# Antibody swaps against a Streptomyces galactose oxidase early set domain protein

The target was a galactose oxidase early set domain-containing protein from an unclassified Streptomyces.

Target sequence: MSGVPRAAQRYASTFQVATTTPGRVSKAVLVAPITSTHSVDTSQRRLELPIASRSGNNLVLRTPQSAKDAPPGFYMVFLLDDKGVPSTAQWVQLSPGA

Starting antibody Fv, with heavy (HC) and light (LC) chains each numbered sequentially: VH: QVQLQESGPGLVAPSQSLSITCTVSGFSLTNDAVNWVRQPPGKGLEWLGMIFWNGSAYYNSALKSRLSISKDNSKSQVFLKMNSLHTDDTARYYCARLYQFIMTYWGQGTTVTVSS VL: DIVLTQSPASLSASVGETVTITCRASGNVDFLLAWYQQKQGKSPQLLVYYYSKLKDGVPSRFSGSGSGTQYSLKINSLQPDDFGSYYCQHFLAGYTFGGGTKLEIK

Co-folded model of the target and the binder:
């Protein structure tokens, strides 16, 4: 996986990721950054990102609606097939904006 | 080719601070994240923390109050500092480069002994 | 934090045998697990990532499997070069290692 921008992404928005097999991607997940926490519940560290569109060698993903869903910071984005196996993964930064 | 090399003080007294430098080549610190891992003698691996390309750092929660990770992109160096040393901090310290979120490239490590 | 428990802690085996090392997580880590080999006096080396994918150059006699909270590393037809320590590691909420499994020649 490549093409995830290094620039911070805003909430309630979209961003593009490159993939050579966009039709094979079943879901996209945002995996929480490394944080200081006592929680062991993995559901609090993962968030499915809606796929807004698929075209050519790209997917357009929707970012979380607000910082309540995912605090600002760096996250891992994984594109998973229908068996839950990732193709590759990339960094994304979420920012609340100005 | 990717290389990482740790350099540290060898012997340090308890209650003092540890400083270790990781010098990297074959990749840019502006494009990659670097991790620190330690291994006490005869024991397993313990992740200490990491620094991202933009300088943001994250730490093992158990050690967070004593750790600081920074870097100098122009010198291709990453720095680990640990305060208030105890003899339990005796270990081999490694730096490792992430590739696709996995510690794929490791330095050879440097041994630090904390002793009176 | 998610704790990884490896078993066995140590294992003796002969060249040519097949061994399986297990890693149990205190919470679901899904595909976010890796396996490392460490030979005595050397740095860890990546074997398997995303629970089942082999790093380039790793012999196919190594295989990773599992799901959710249970994962295994299988080594078919052990070779002399395979003896050493093995660590699992998750990267869901940080980078936590298992306690390790020491594989010794019988």
């Amino acid at each position: 996986m490549s093409g995830v921008p290094r620039a911070a992404q805003r909430y309630a928005s979209t961003f593009q990721v490159a993939t050579t097999t966009p039709g094979r991607v079943s879901k996209a997940v945002l995996v929480a950054p490394i944080t200081s926490t006592h929680s062991v519940d993995t559901s609090q560290r993962r968030l499915e990102l809606p796929i807004a569109s698929r075209s050519g060698n790209n997917l357009v993903l929707r970012t979380p609606q607000s910082a309540k869903d995912a605090p600002p910071g760096f996250y891992m984005v994984f594109l998973l097939d229908d068996k839950g196996v990732p193709s590759t993964a990339q960094w994304v930064q979420l920012s609340p904006g100005a | 080719q990717v290389q990482l090399q740790e350099s540290g003080p060898g012997l340090v007294a308890p209650s003092q601070s540890l400083s270790i430098t990781c010098t990297v080549s074959g990749f840019s610190l502006t494009n990659d994240a670097v991790n620190w891992v330690r291994q006490p003698p005869g024991k397993g691996l313990e992740w200490l923390g990491m620094i991202f390309w933009n300088g943001s750092a994250y730490y093992n929660s158990a050690l967070k109050s004593r750790l600081s990770i920074s870097k100098d992109n122009s010198k291709s160096q990453v720095f680990l500092k640990m305060n208030s040393l105890h003899t339990d901090d005796t270990a081999r310290y490694y730096c490792a480069r992430l590739y696709q979120f996995i510690m794929t490239y490791w330095g050879q490590g440097t041994t630090v002994t904390v002793s009176s | 934090d998610i704790v990884l428990t490896q078993s066995p802690a140590s294992l003796s085996a002969s060249v040519g045998e097949t061994v399986t090392i297990t890693c149990r997580a205190s919470g679901n880590v899904d595909f976010l697990l890796a396996w490392y080999q460490q030979k005595q006096g050397k740095s860890p080396q990546l074997l398997v990532y995303y629970y089942s994918k082999l790093k380039d150059g790793v012999p196919s006699r190594f295989s990773g499997s599992g799901s959710g909270t249970q994962y295994s590393l299988k080594i078919n037809s052990l070779q002399p070069d395979d003896f050493g320590s093995y660590y699992c590691q998750h990267f869901l909420a940080g980078y936590t290692f298992g306690g390790g499994t020491k594989l010794e020649i019988k």

All structures and binding outcomes here were predicted by a model, and none was measured.

## 1. LC V29I/A93G/Y95F

In CDR-L3, LC Ala93 lay against the target's Arg45 and LC Tyr95 against its Ile34. LC Val29, in CDR-L1, had no steady partner. By the model, this candidate was about as likely to bind as the start, which remained the reference.

Ile29 grazed Arg46, Phe95 kept Ile34, and Gly93 made a backbone hydrogen bond with Pro33. HC Phe101, however, lost the target's Phe78, Ala89 and Gln90, so gains and losses may have cancelled.

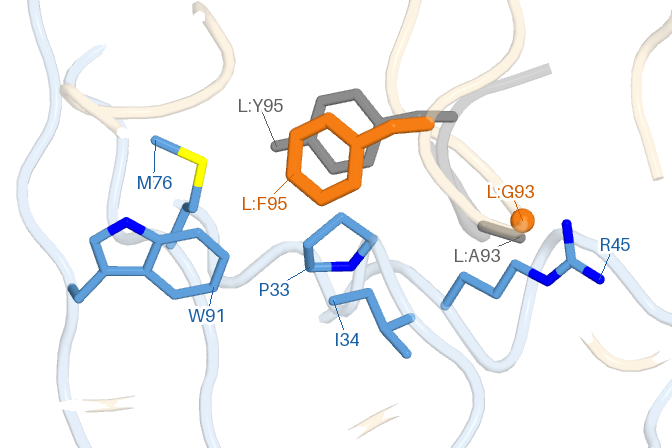
LC A93G/Y95F near target Pro33, Ile34 and Arg45, with old side chains gray, new ones orange and target residues blue. In every panel, a dashed line is a polar contact in that particular model; the text counts only contacts that most of the models share.

## 2. HC A33I

HC Ala33, in CDR-H1, made no lasting contact with the target. The model judged the candidate more likely to bind, and it became the reference.

Ile33 reached Trp91, on a target strand. Its larger, branched hydrocarbon side chain probably filled space beside the indole ring that a methyl group had left empty.

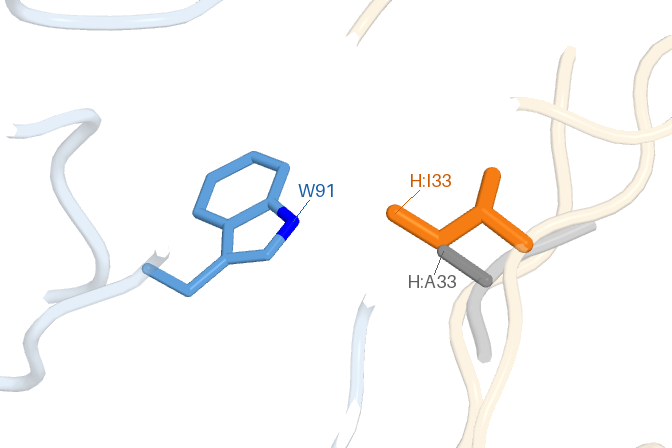
HC A33I beside target Trp91.

## 3. LC K53Q/A93G

LC Lys53, in CDR-L2, touched the target's Val85 and hydrogen-bonded to its Pro86 backbone, while LC Ala93 rested on Arg45. Binding became more likely in the model, and both swaps were carried forward.

Gln53 only brushed Val85, but Gly93 formed backbone hydrogen bonds with the target's Ala32 and Thr35, and LC Gly94 with Pro33. Glycine's flexibility may have let the two loops pair up, although A93G had brought no net gain alongside the other swaps of candidate 1.

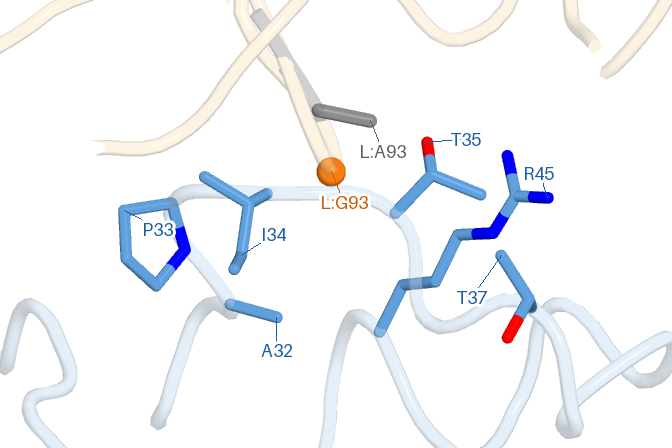
LC A93G with target Ala32, Pro33, Thr35 and Arg45.

## 4. HC F52L/Y58E

Both positions lay in CDR-H2, where Phe52 contacted the target's Pro33, Phe74 and Trp91, and Tyr58 its Ile34. The candidate was less likely to bind, by the model, and was set aside.

Leu52 retained only Phe74, while Glu58 stayed on Ile34. Losing a broad ring and placing a charge against a nonpolar residue could each have contributed.

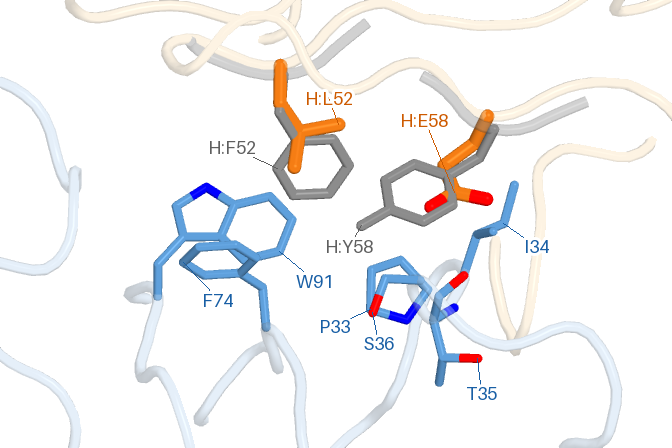
HC F52L/Y58E among target Pro33, Ile34, Phe74 and Trp91.

## 5. HC F52R, LC Y95I

HC Phe52 sat against the target's Pro33, Phe74 and Trp91, whereas LC Tyr95 just reached Pro33. The model made this pair far less likely to bind, and the reference stood.

No reliable arrangement of the complex emerged, so new contacts could not be read. Arginine's charge plausibly suited that nonpolar patch poorly, though Y95I may have shared the blame.

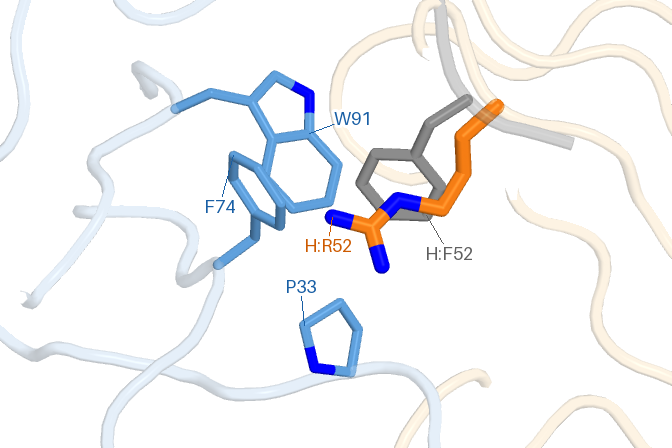
HC F52R with target Pro33, Phe74 and Trp91.

## 6. HC L98D/Q100P/F101G

In CDR-H3, Leu98 and Gln100 had no steady partners, while Phe101 spread over the target's Met76, Phe78, Ala89, Gln90 and Trp91. This candidate was more likely to bind, according to the model, and took over as the reference.

The antibody shifted on the target. Pro100 now covered Met76, Ala89, Gln90 and Trp91, Gly101 kept only faint contact, and Asp98 lay against Trp91 and hydrogen-bonded to it. Removing the phenyl ring may have made room for compact proline and for a carboxylate suited to the indole NH, but the swaps could not be credited separately.

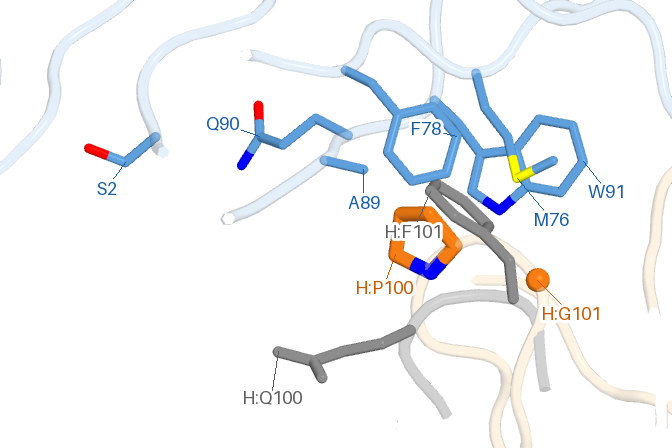
HC F101G/Q100P beside target Met76, Phe78, Ala89, Gln90 and Trp91.

## 7. HC P100H/G101F, LC Q53R

HC Pro100 covered the target's Met76 and Ala89 to Trp91, with HC Gly101 scarcely involved. In this reference, LC Gln53 hydrogen-bonded to the target's Pro86 and Ser87 backbone. Modelled binding became far less likely, and the swaps were dropped.

Phe101 took over proline's patch, His100 bonded to the Ala89 backbone, and Arg53 kept the Pro86 bond. HC Asp98 lost its hydrogen bond to Trp91, suggesting that the bulkier loop had displaced a useful polar contact.

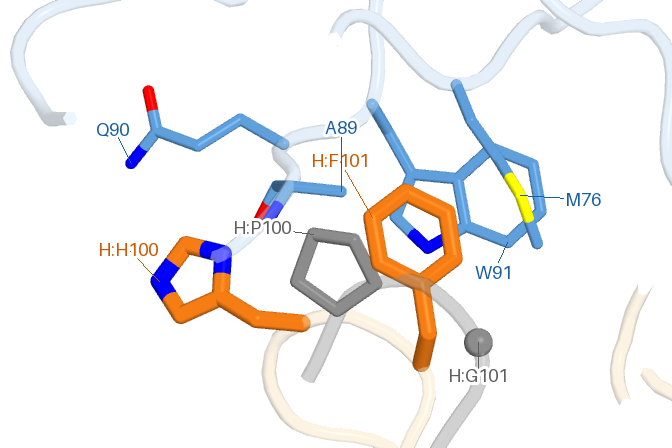
HC P100H/G101F against target Met76, Ala89, Gln90 and Trp91.

## 8. HC Y99W, LC D30N

HC Tyr99, in CDR-H3, grazed the target's Ala89, and LC Asp30, in CDR-L1, formed a salt bridge with its Arg46. By the model, the candidate was far less likely to bind, leaving the reference unchanged.

The model found no dependable placement for the antibody. Neutral asparagine could not have preserved the charge pair, and tryptophan may have crowded CDR-H3, but either explanation remained a guess.

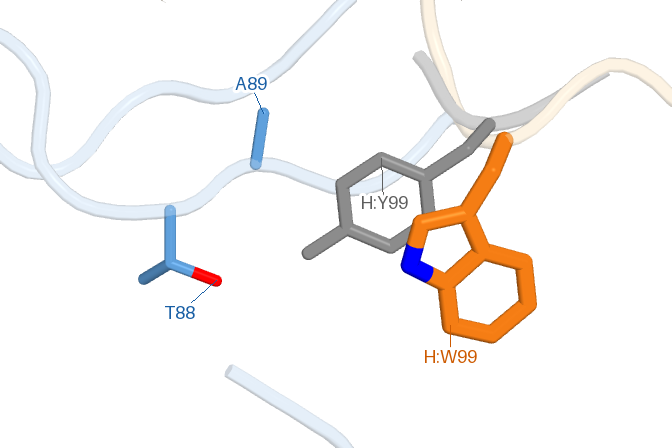
HC Y99W, overlaid on the reference's pose, near target Thr88 and Ala89.

## 9. HC W53Y/G101F

HC Trp53, in CDR-H2, touched the target's Arg6, Phe74 and Trp91 and hydrogen-bonded to the Arg6 backbone. HC Gly101 skimmed Met76 and Trp91. The pair proved far less likely to bind in the model and was not kept.

Tyr53 held Arg6 and Phe74 but lost Trp91 and the hydrogen bond, while Phe101 hardly reached Met76. The smaller ring at 53 may have spanned the site poorly, with Phe101 adding bulk for little return.

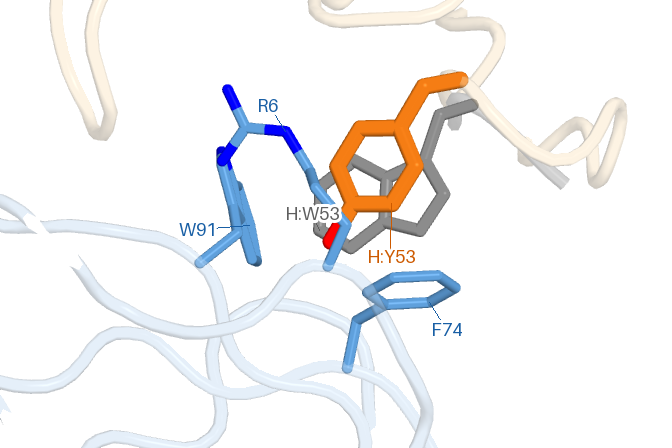
HC W53Y with target Arg6, Phe74 and Trp91.

## 10. HC N31I/D32Y, LC Q53K

In CDR-H1, Asn31 touched the target's Arg6 and bonded to it through the antibody backbone, while Asp32 had no steady partner. LC Gln53 bonded to the target's Pro86 and Ser87 backbone. The model rated this candidate more likely to bind, making it the new reference.

Ile31 and Tyr32 both settled on the target's Met1, whereas the restored Lys53 only brushed Pro86 and Ser87. LC Tyr95 also gained the target's Met76. Nonpolar cover for Met1 may have outweighed the lost hydrogen bonds.

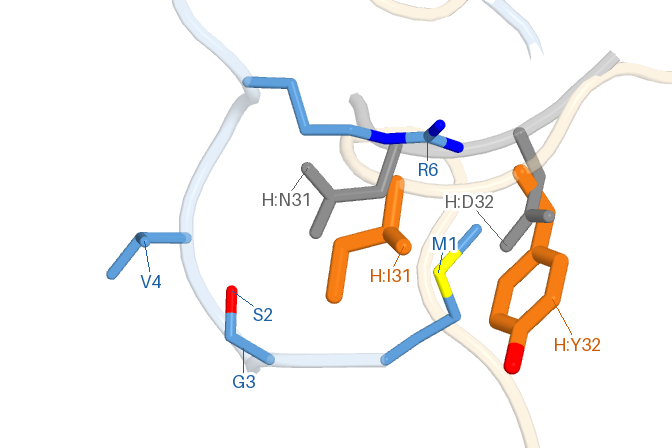
HC N31I/D32Y beside target Met1 to Val4 and Arg6.

## 11. HC G101F, LC L32G/G93A

HC Gly101 grazed the target's Met76, LC Leu32 in CDR-L1 rested on its Phe78, and LC Gly93 paired with its Thr35 backbone. Binding was far less likely, by the model, so the reference held.

The antibody moved, and Phe101 regained its original broad patch. Gly32 lost Phe78, Ala93 lost the Thr35 bond, and HC Tyr58 lost its bond to the target's Phe74 backbone. Restoring one large side chain apparently did not offset these scattered losses.

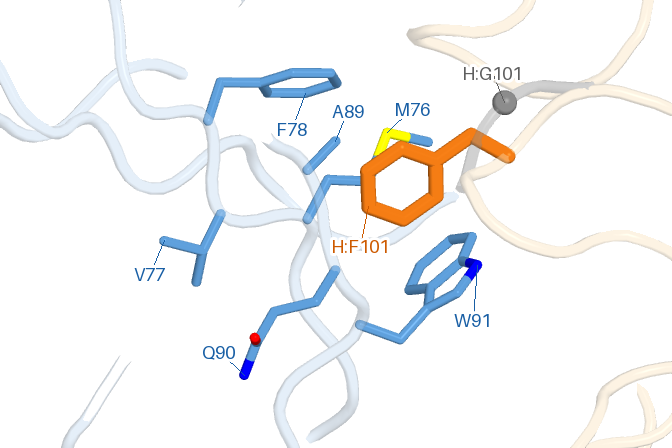
HC G101F over target Met76, Phe78, Ala89, Gln90 and Trp91.

## 12. HC P100Y

HC Pro100 lay on the target's Met76, Ala89, Gln90 and Trp91. With tyrosine there, the model found the antibody less likely to bind, and proline stayed.

Tyr100 kept the last three partners but exchanged Met76 for Met1. This lone swap suggested that proline's compact shape, or its restraint on the loop backbone, suited the strand surface better than a long aromatic side chain.

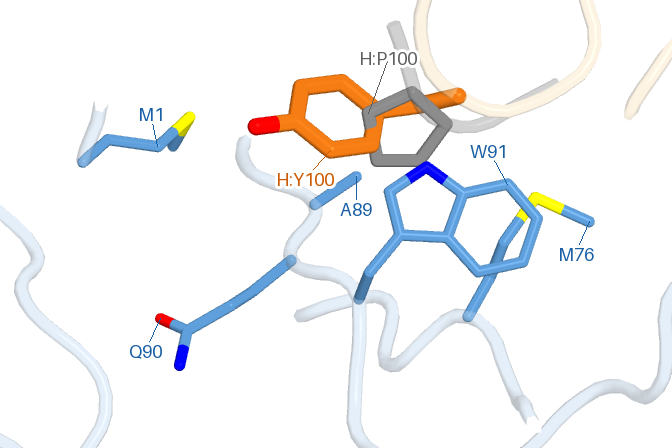
HC P100Y with target Met1, Met76, Ala89, Gln90 and Trp91.

## 13. HC M50Y, LC F31W

HC Met50, in CDR-H2, touched the target's Trp91, and LC Phe31, in CDR-L1, its loop residues Gly84 and Val85. The candidate came out less likely to bind in the model and was discarded.

Tyr50 kept Trp91, while Trp31 moved onto the target's Val29, Phe78, Leu80 and Pro86. HC Tyr58 lost Pro33 and its Phe74 backbone bond, so the larger rings may have disturbed the fit elsewhere.

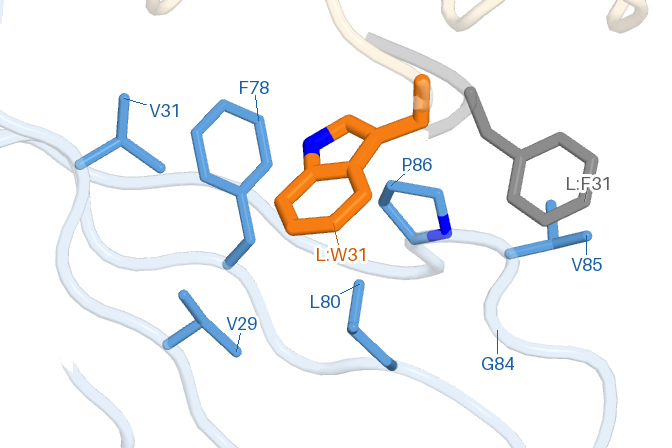
LC F31W among target Val29, Phe78, Leu80, Gly84, Val85 and Pro86.

## 14. HC N54T/D98S/P100L

HC Asn54, in CDR-H2, touched the target's Phe74, Asp98 hydrogen-bonded to its Trp91, and Pro100 covered Met76 and Ala89 to Trp91. By the model, these swaps made binding less likely, and none was retained.

Thr54 and Leu100 kept their predecessors' partners, but Ser98 made no steady contact. Serine was perhaps too short to reach Trp91, although losing proline's rigidity could also have mattered.

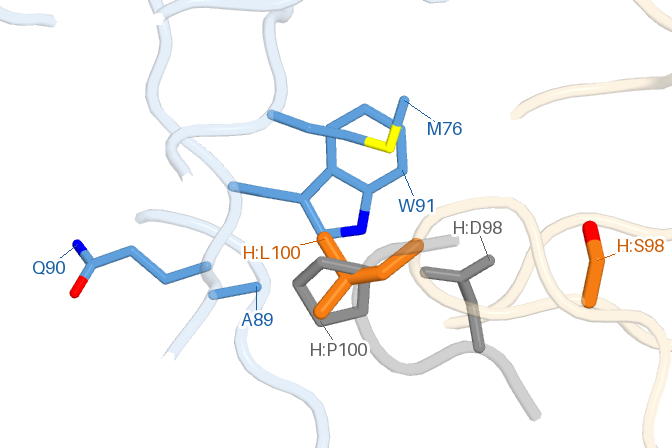
HC P100L/D98S near target Met76, Ala89, Gln90 and Trp91.

## 15. HC F52I/Y58D, LC F91M

HC Phe52 contacted the target's Phe74 and Trp91. HC Tyr58 lay on Pro33, Ile34 and Phe74 and bonded to the Phe74 backbone, while LC Phe91, in CDR-L3, touched Phe78. The model considered this candidate far less likely to bind, and the reference remained.

Ile52 lost Trp91, and Asp58 traded all of tyrosine's contacts for a hydrogen bond to Thr35. Met91 kept Phe78 and added Met76. As in candidate 4, removing both CDR-H2 rings probably left nonpolar surface poorly covered.

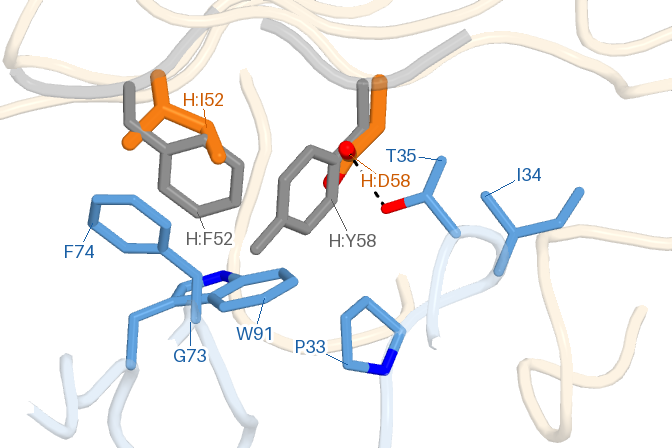
HC Y58D/F52I with target Pro33, Ile34, Thr35, Phe74 and Trp91.

## 16. LC Y50M

LC Tyr50, in CDR-L2, rested on the target's Phe78, Pro86 and Ala89. The candidate was about as likely to bind, by the model, so the reference kept its tyrosine.

Met50 held Phe78 and reached Thr88, while LC Phe31 and Leu32 picked up Pro86. A flexible nonpolar side chain seemed sufficient here, perhaps because nearby residues compensated.

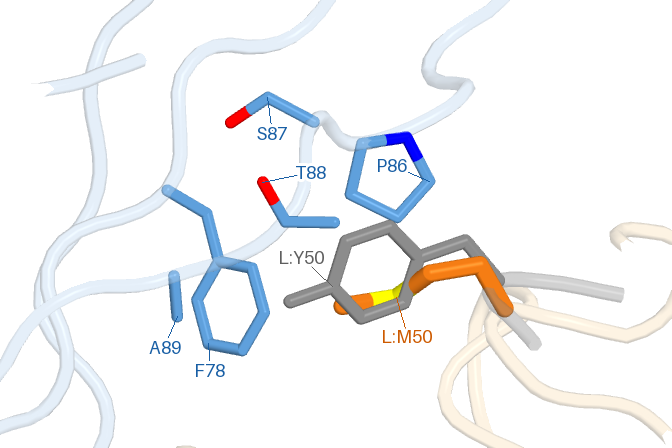
LC Y50M beside target Phe78, Pro86, Thr88 and Ala89.

## What the predictions favored

Candidate 10 was the best design, with a confidently modelled interface, and was far more likely to bind than the start, by the model. It carried HC N31I/D32Y/A33I/L98D/Q100P/F101G and LC A93G.

Final sequence: VH: QVQLQESGPGLVAPSQSLSITCTVSGFSLTIYIVNWVRQPPGKGLEWLGMIFWNGSAYYNSALKSRLSISKDNSKSQVFLKMNSLHTDDTARYYCARDYPGIMTYWGQGTTVTVSS VL: DIVLTQSPASLSASVGETVTITCRASGNVDFLLAWYQQKQGKSPQLLVYYYSKLKDGVPSRFSGSGSGTQYSLKINSLQPDDFGSYYCQHFLGGYTFGGGTKLEIK

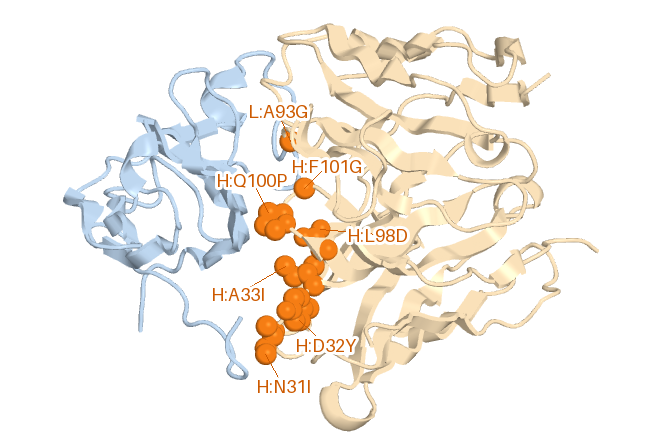
The final complex, with the target pale blue, the antibody pale orange and side chains that differ from the start as orange spheres.

The predictions favored surrounding the target's Trp91 and Phe74 with nonpolar side chains: isoleucine at HC 33, methionine at HC 50 and aromatic rings at HC 52, 53 and 58. In CDR-H3, they favored Asp98 as a hydrogen-bond partner for Trp91, with compact Pro100 and Gly101 beside the Met76 and Ala89 strands. Only Ile33 and Pro100 among these had support from single swaps.

On the light chain, the preferred design covered the target's Phe78 with LC Leu32, Phe91 and Tyr50, where methionine also served. It paired LC Asp30 with the target's Arg46, and LC Gly93 and Gly94 with the Pro33 to Thr35 backbone. Nonpolar HC 31 and 32 covered Met1, a chain end that might differ in the full protein.

The predictions argued against tyrosine at HC 100. With less certainty, because other swaps came along, they also disfavored replacing the CDR-H2 rings with smaller or charged residues, neutralizing LC Asp30, and returning phenylalanine to HC 101 in the reshaped loop.